The target was an HTH hxlR-type domain-containing protein from Pseudomonadota.

Target sequence: MKWSELSDNWCPVARTLSVLGDRWTLLILRDCLLGLSRFEQFAESSGMTRHILADRLKRLVEAGILVRNPYSEAPKRYDYILTEKGQELAPALMTLRDWGKKHLPVRRASTS

Starting nanobody (VHH), numbered sequentially along the chain: EVQLVESGGGLVQAGGSLRLSCVASGITLEKNINAWYRQPPGNERDWVATIYKEYTLDADSVKGRFTVSRDNAKNTLYLQMNSLEPEDTATYYCWDNRNHIWGQGTLVTVSS

All structures and effects on binding described here were computed, not measured, and rest on how favorably each modelled interface was judged.

## Mutant 1: CDR1

The K31->G/N32->L variant was predicted to bind less strongly than the starting design. The backbone of binder K31 had hydrogen-bonded to Q87, on a target helix, whereas G31 only grazed it. Binder position 32 hardly met Q87 either way. In CDR3, N97 also lost its hydrogen bond to Q87, so poorer polar pairing with this glutamine may explain the decline.

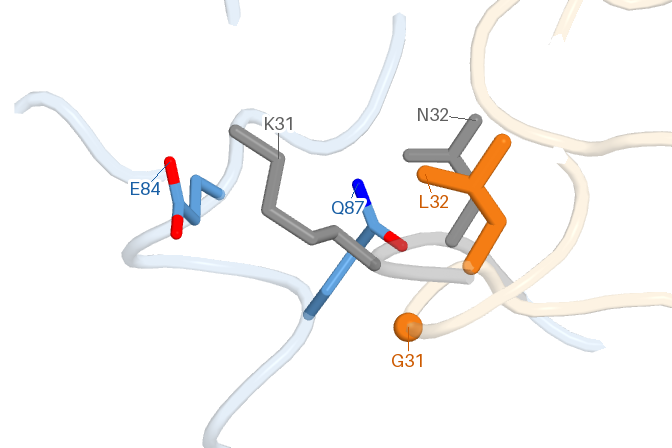
K31->G/N32->L near target E84 and Q87, with old side chains in gray, new ones in orange and target residues in blue. The close-ups each come from a single predicted structure, whose polar contacts are dashed; the text follows the consensus of the predictions, so the two can differ.

## Mutant 2: CDR3

R98->L/H100->N was likely an improvement, and became the best design so far. Binder R98 had rested against target T83 and Q87; leucine did the same and added E84. The smaller N100 kept the histidine's hydrogen bond to D79 and its packing against I81, both on a target strand, but stopped packing against D79. A neutral amide seemed sufficient there, though neither change was tested alone.

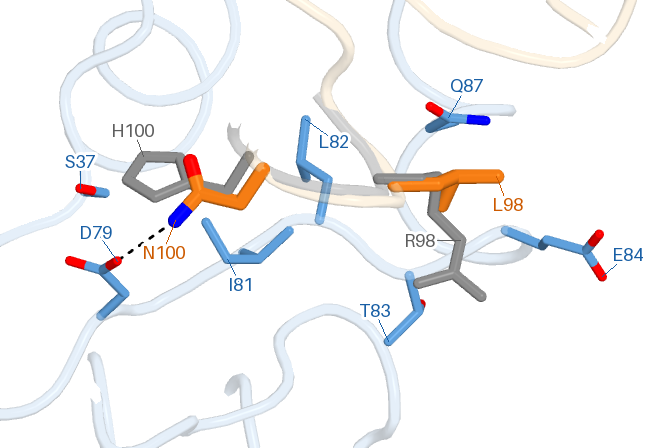
R98->L/H100->N with target D79, I81, T83, E84 and Q87.

## Mutant 3: All three CDRs

For I33->V/L57->M/L98->A, the prediction was an improvement, and all three changes were carried forward. Binder V33 preserved the isoleucine's packing and backbone hydrogen bond with target Q87 and also touched target L33. The long, flexible M57 reached that leucine too, while retaining target M94 and R97. Binder A98 gave up most of its predecessor's contacts.

Elsewhere, binder W47 gained packing against target R97, and binder T50 against M94, while K31 lost its bond to Q87 and Y55 its contact with M94. Better filling around target L33 plausibly outweighed the losses.

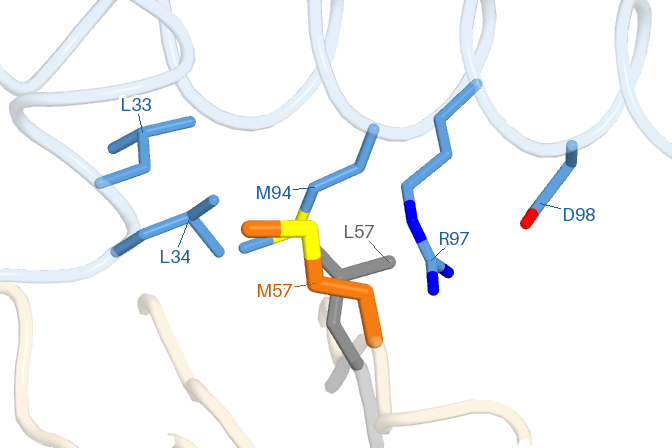
L57->M among target L33, L34, M94 and R97.

## Mutant 4: CDR1 and CDR3

The V33->L/N99->G variant was expected to bind about as strongly as the best design so far, and was not kept. Leucine at binder position 33 reproduced the valine's packing against target L33 and Q87, along with the backbone hydrogen bond. Binder position 99 had no lasting contact with either residue in place. The extra carbon at position 33 apparently added little.

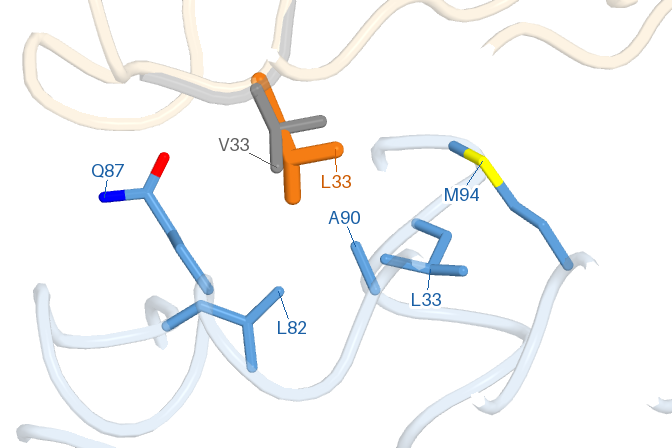
V33->L beside target L33, Q87 and A90.

## Mutant 5: CDR2 and CDR3

Y52->S/Y55->M/W95->N was likely a major setback. The nanobody could no longer be placed reliably on the target. Binder Y52 had covered Q87, E88, A90 and P91 along a target helix, Y55 had leaned on P91, and W95 had lain over the loop residue G35. Flat rings suit the exposed surfaces of proline and glycine, and removing these together probably cost too much packing.

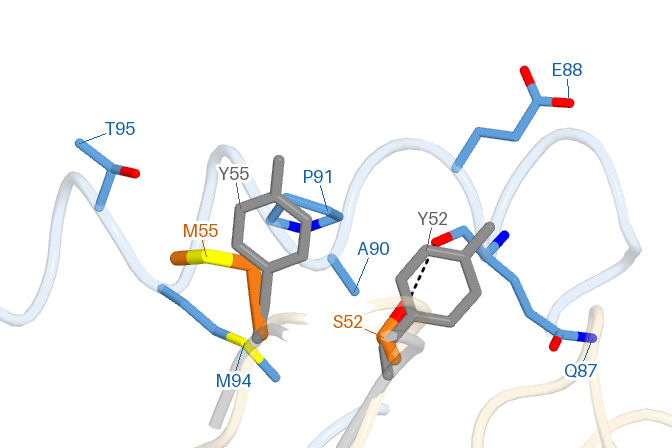
Y52->S/Y55->M along target Q87, E88, A90, P91 and M94.

## Mutant 6: CDR1 and CDR3

With V33->T/N100->D, the modelled result was a large impairment. Binder T33 kept the backbone bond and added another hydrogen bond to target Q87, but lost the valine's packing. Binder D100 still touched I81, yet replaced the hydrogen bond to target D79 with a close approach of negative charges.

Binder N97 also lost its bond to Q87, T50 left M94 and Y52 left E88, although Y55 regained M94. Charge repulsion and a hydroxyl in a nonpolar spot were both plausible causes.

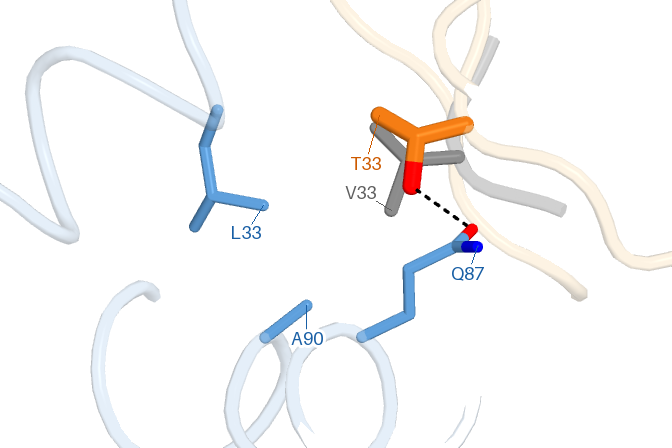
V33->T next to target L33, Q87 and A90.

## Mutant 7: CDR2 and CDR3

The Y52->H/N100->D variant probably bound far less strongly, according to the prediction. No dependable bound arrangement emerged. Histidine offered a smaller, more polar ring than binder Y52 had laid across target Q87 to P91, and aspartate again introduced negative charge at the position facing target D79. Either could have been responsible.

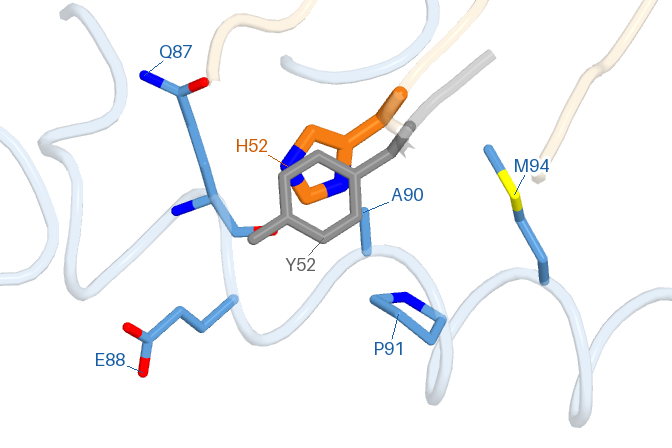
Y52->H facing target Q87, E88, A90 and P91.

## Mutant 8: CDR2 and CDR3

T50->Y/W95->Y was a severe predicted setback, leaving the binding geometry uncertain. Binder T50 had hydrogen-bonded to the backbone of target L33 and packed against M94, a setting that a bulky tyrosine might crowd. At binder position 95, tyrosine remained aromatic but offered less surface than tryptophan for covering target G35.

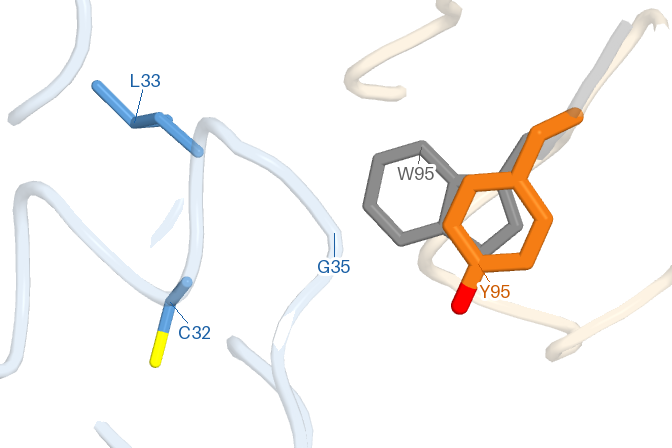
W95->Y, overlaid on the earlier design's pose, near target C32, L33 and G35.

## Mutant 9: CDR2 and CDR3

For D58->N/N97->P, the computed verdict was a marked impairment, with no trustworthy model of the complex. Binder N97 had hydrogen-bonded to both the backbone of target L82 and to Q87. Proline has no side-chain amide to do this, and it also constrains the loop. Binder D58 had bonded to target R97 through the backbone, which asparagine could in principle preserve, so the proline was the more obvious suspect.

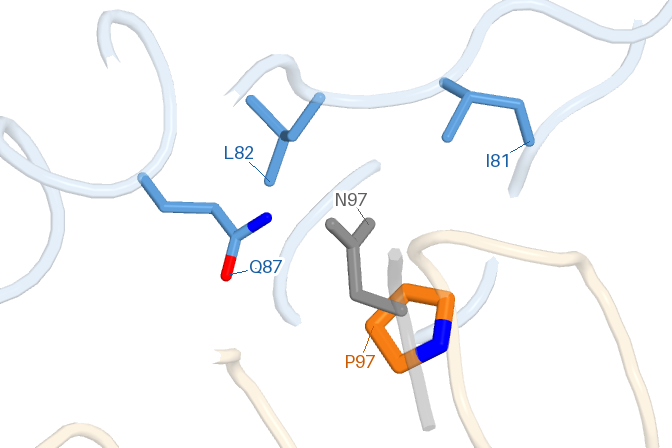
N97->P near target I81, L82 and Q87.

## Mutant 10: CDR2

The Y52->R/Y55->F/D58->E variant was predicted to bind much less strongly, and its position on the target was unresolved. Phenylalanine preserved the ring that binder Y55 had set against P91, and glutamate preserved the charge of D58 near target R97. The most drastic change was at binder position 52, where a flexible, charged arginine may have been a poor substitute for a ring over target A90 and P91, even with E88 nearby.

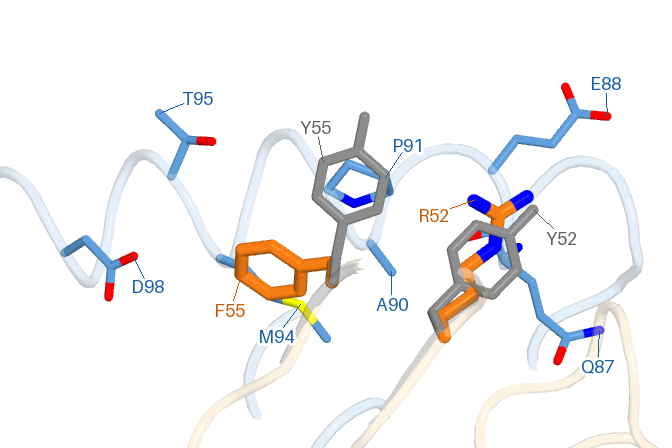
Y52->R/Y55->F, overlaid on the earlier design's pose, with target Q87, E88, A90, P91 and M94.

## Mutant 11: CDR2 and CDR3

T56->I/W95->V was likely a setback. Binder position 56 merely brushed target M94 before and after, but V95 lost the tryptophan's contact with G35. Binder N97 also abandoned target L82 and Q87, bonding instead to the backbone of target C32. This suggested that the large ring had helped to position CDR3 as well as covering the target loop.

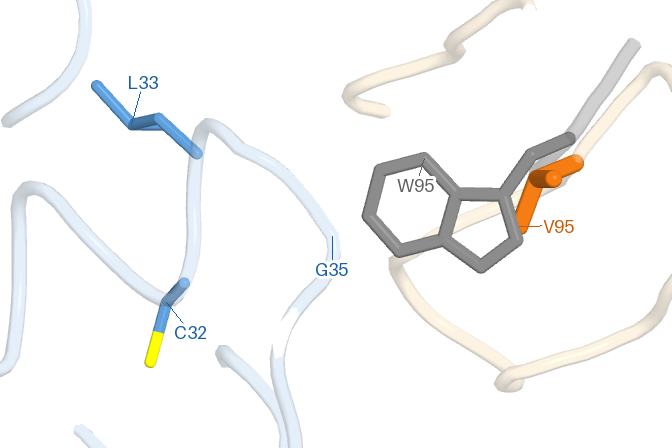
W95->V beside target C32, L33 and G35.

## Mutant 12: CDR2

With Y55->P/D58->S, the prediction was a steep decline, and no convincing complex was obtained. Proline removed the ring that binder Y55 had rested on target P91, and may have distorted CDR2. Serine removed the charge from binder D58, whose backbone bond to target R97 could also have suffered from a reshaped loop.

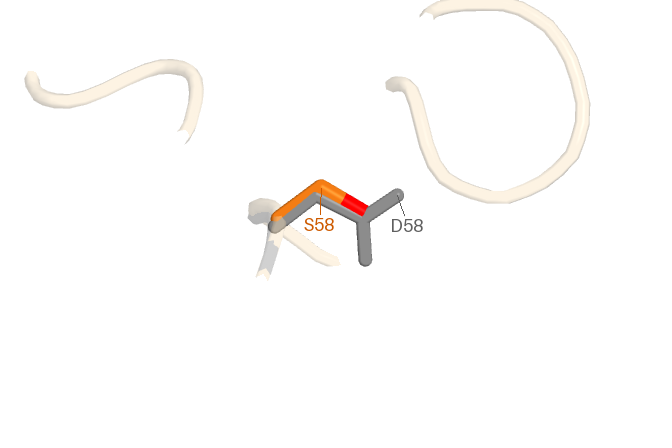
D58->S, overlaid on the earlier design's pose, with no target residue close enough to be drawn.

## Mutant 13: CDR2 and CDR3

The M57->V/N97->Q variant was expected to bind far more weakly. Its docking was too uncertain to interpret. Valine probably lacked the reach with which binder M57 had spanned target L33, M94 and R97. Glutamine retained the amide of binder N97 but held it one carbon farther out, possibly out of register with target L82 and Q87.

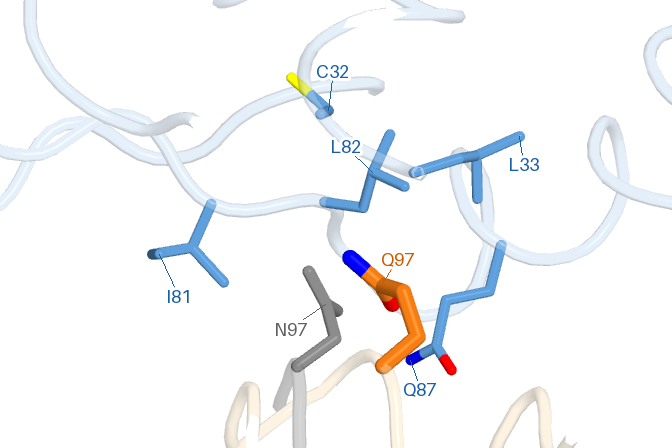
N97->Q among target C32, L33, I81, L82 and Q87.

## Mutant 14: CDR2

T50->S/Y52->W/D58->T was likely a large setback, again without a settled binding mode. Serine kept the hydroxyl of binder T50 but lacked its methyl group, which may have mattered against target M94. Tryptophan could have been too large for the place of Y52 on the target helix, and threonine removed the charge of binder D58 near target R97. Their effects could not be separated.

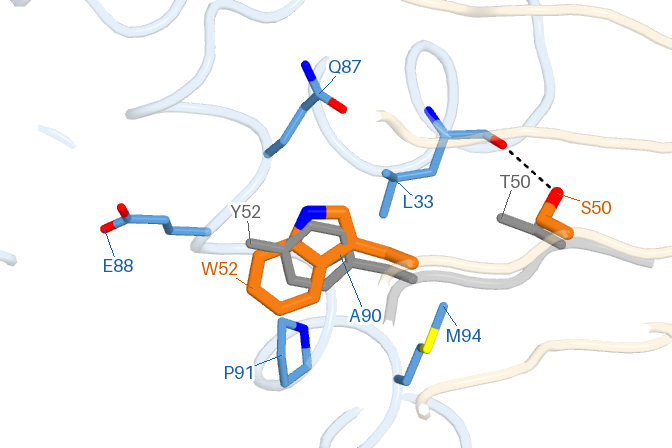
T50->S/Y52->W with target L33, Q87, E88, A90, P91 and M94.

## Mutant 15: CDR1 and CDR3

For N32->I/N97->F, the predicted impairment was large. Binder I32, like the asparagine, scarcely reached target Q87. Binder F97 packed against target C32 and L33 but could not form the hydrogen bonds to L82 and Q87, and W47 lost contact with target R97. New hydrophobic packing apparently did not compensate for the missing amide.

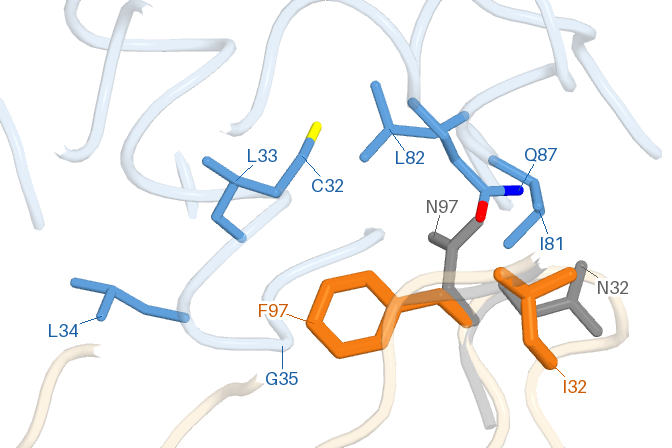
N32->I/N97->F near target C32, L33, L82 and Q87.

## Mutant 16: CDR2

The Y55->M/M57->D variant was predicted to bind less strongly. Binder M55 kept contact with target P91 and added M94. Binder D57 formed a salt bridge with target R97, but lost the methionine's packing against L33 and M94 and came close to the like-charged target D98. Binder N97 also let go of L82 and Q87. The salt bridge seemed too small a return for these costs.

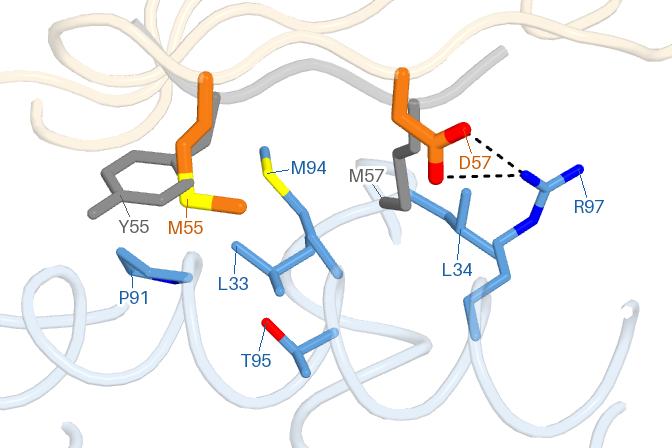
Y55->M/M57->D with target L33, P91, M94 and R97.

## Mutant 17: CDR1 and CDR3

N34->Q/N99->G was likely an improvement, and became the best design so far. Neither binder position held a steady contact with the target before or after. Nearby, however, binder N32 now hydrogen-bonded to target Q87 and packed against it, which suggested an indirect adjustment of CDR1. N99->G had also appeared in the neutral mutant 4, but with a different partner, so the gain could not be assigned to either change.

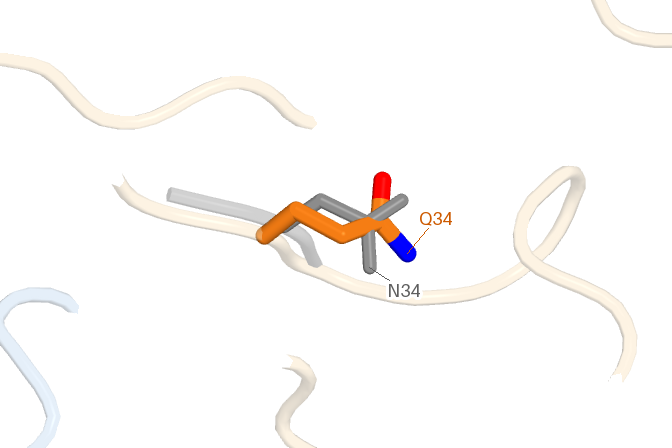
N34->Q, with no target residue near enough to be shown.

## Mutant 18: CDR2 and CDR3

With Y52->W/N97->Y, the computed outcome was a severe impairment, and the nanobody had no reliable placement. Tryptophan enlarged the ring that had fitted against target Q87, E88, A90 and P91. Tyrosine could still form hydrogen bonds, but its distant hydroxyl was unlikely to link target L82 and Q87 as the compact amide of binder N97 had done.

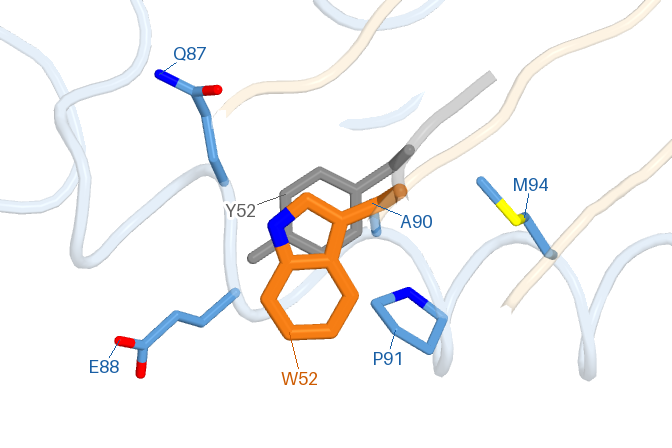
Y52->W against target Q87, E88, A90, P91 and M94.

## Mutant 19: CDR1 and CDR2

The N32->Y/D58->G variant was expected to bind much less strongly. Binder Y32 packed against target E84 and Q87, but hydrogen-bonded to E84 in place of Q87, and binder N97 lost its own bond to Q87. Binder G58 preserved the backbone bond to target R97. Disrupted bonding around Q87 was a plausible cause, though the glycine may also have loosened CDR2.

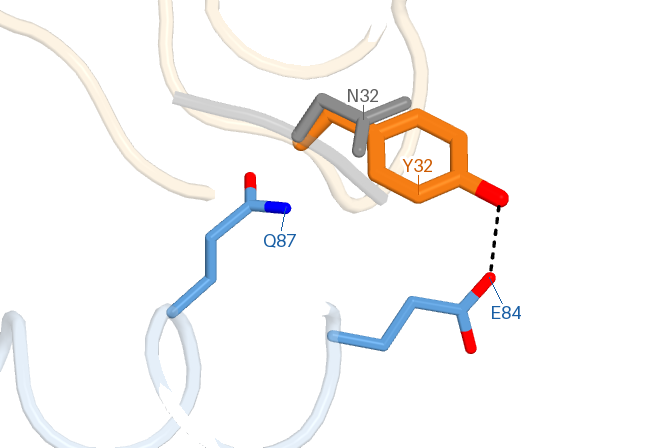
N32->Y beside target E84 and Q87.

## The final design

The best design overall was mutant 17, which carried I33->V/N34->Q/L57->M/R98->A/N99->G/H100->N relative to the start. It was predicted to bind far more strongly than the starting nanobody, with a confidently modelled interface.

Final sequence: EVQLVESGGGLVQAGGSLRLSCVASGITLEKNVQAWYRQPPGNERDWVATIYKEYTMDADSVKGRFTVSRDNAKNTLYLQMNSLEPEDTATYYCWDNAGNIWGQGTLVTVSS

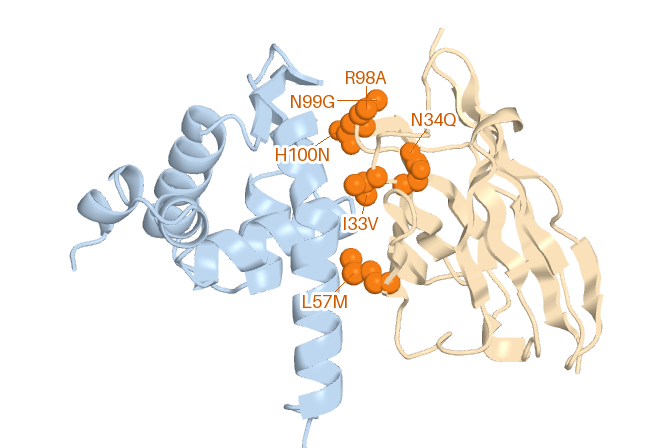
The whole final complex, with the target in pale blue, the binder in pale orange and side chains that differ from the start as orange spheres.

## What the target wanted

The predictions favored small, neutral amides at the polar contacts: binder N97 linking target L82 and Q87, N32 also bonding to Q87, and N100 facing D79. Every poorer mutant that still gave an interpretable complex had lost the bond between binder N97 and Q87.

Around target L33 and M94, they favored a nonpolar side chain such as valine or leucine at binder position 33, methionine at 57 and a compact threonine at 50. Aromatic rings covered the neighboring surface, with binder Y52 and Y55 over P91 and W95 over G35. Framework Y37 and W47 against target L34, and the salt bridge from binder D60 to target K101, were present in both the first and final designs but went untested.

The predictions argued against placing an acid opposite target D79, giving up hydrophobic packing for a hydrogen bond or salt bridge, and replacing binder Y52, W95 or N97. Mutants that altered Y55 or D58 also fared poorly. Because changes always came in combination, these preferences remained inferences from recurring patterns.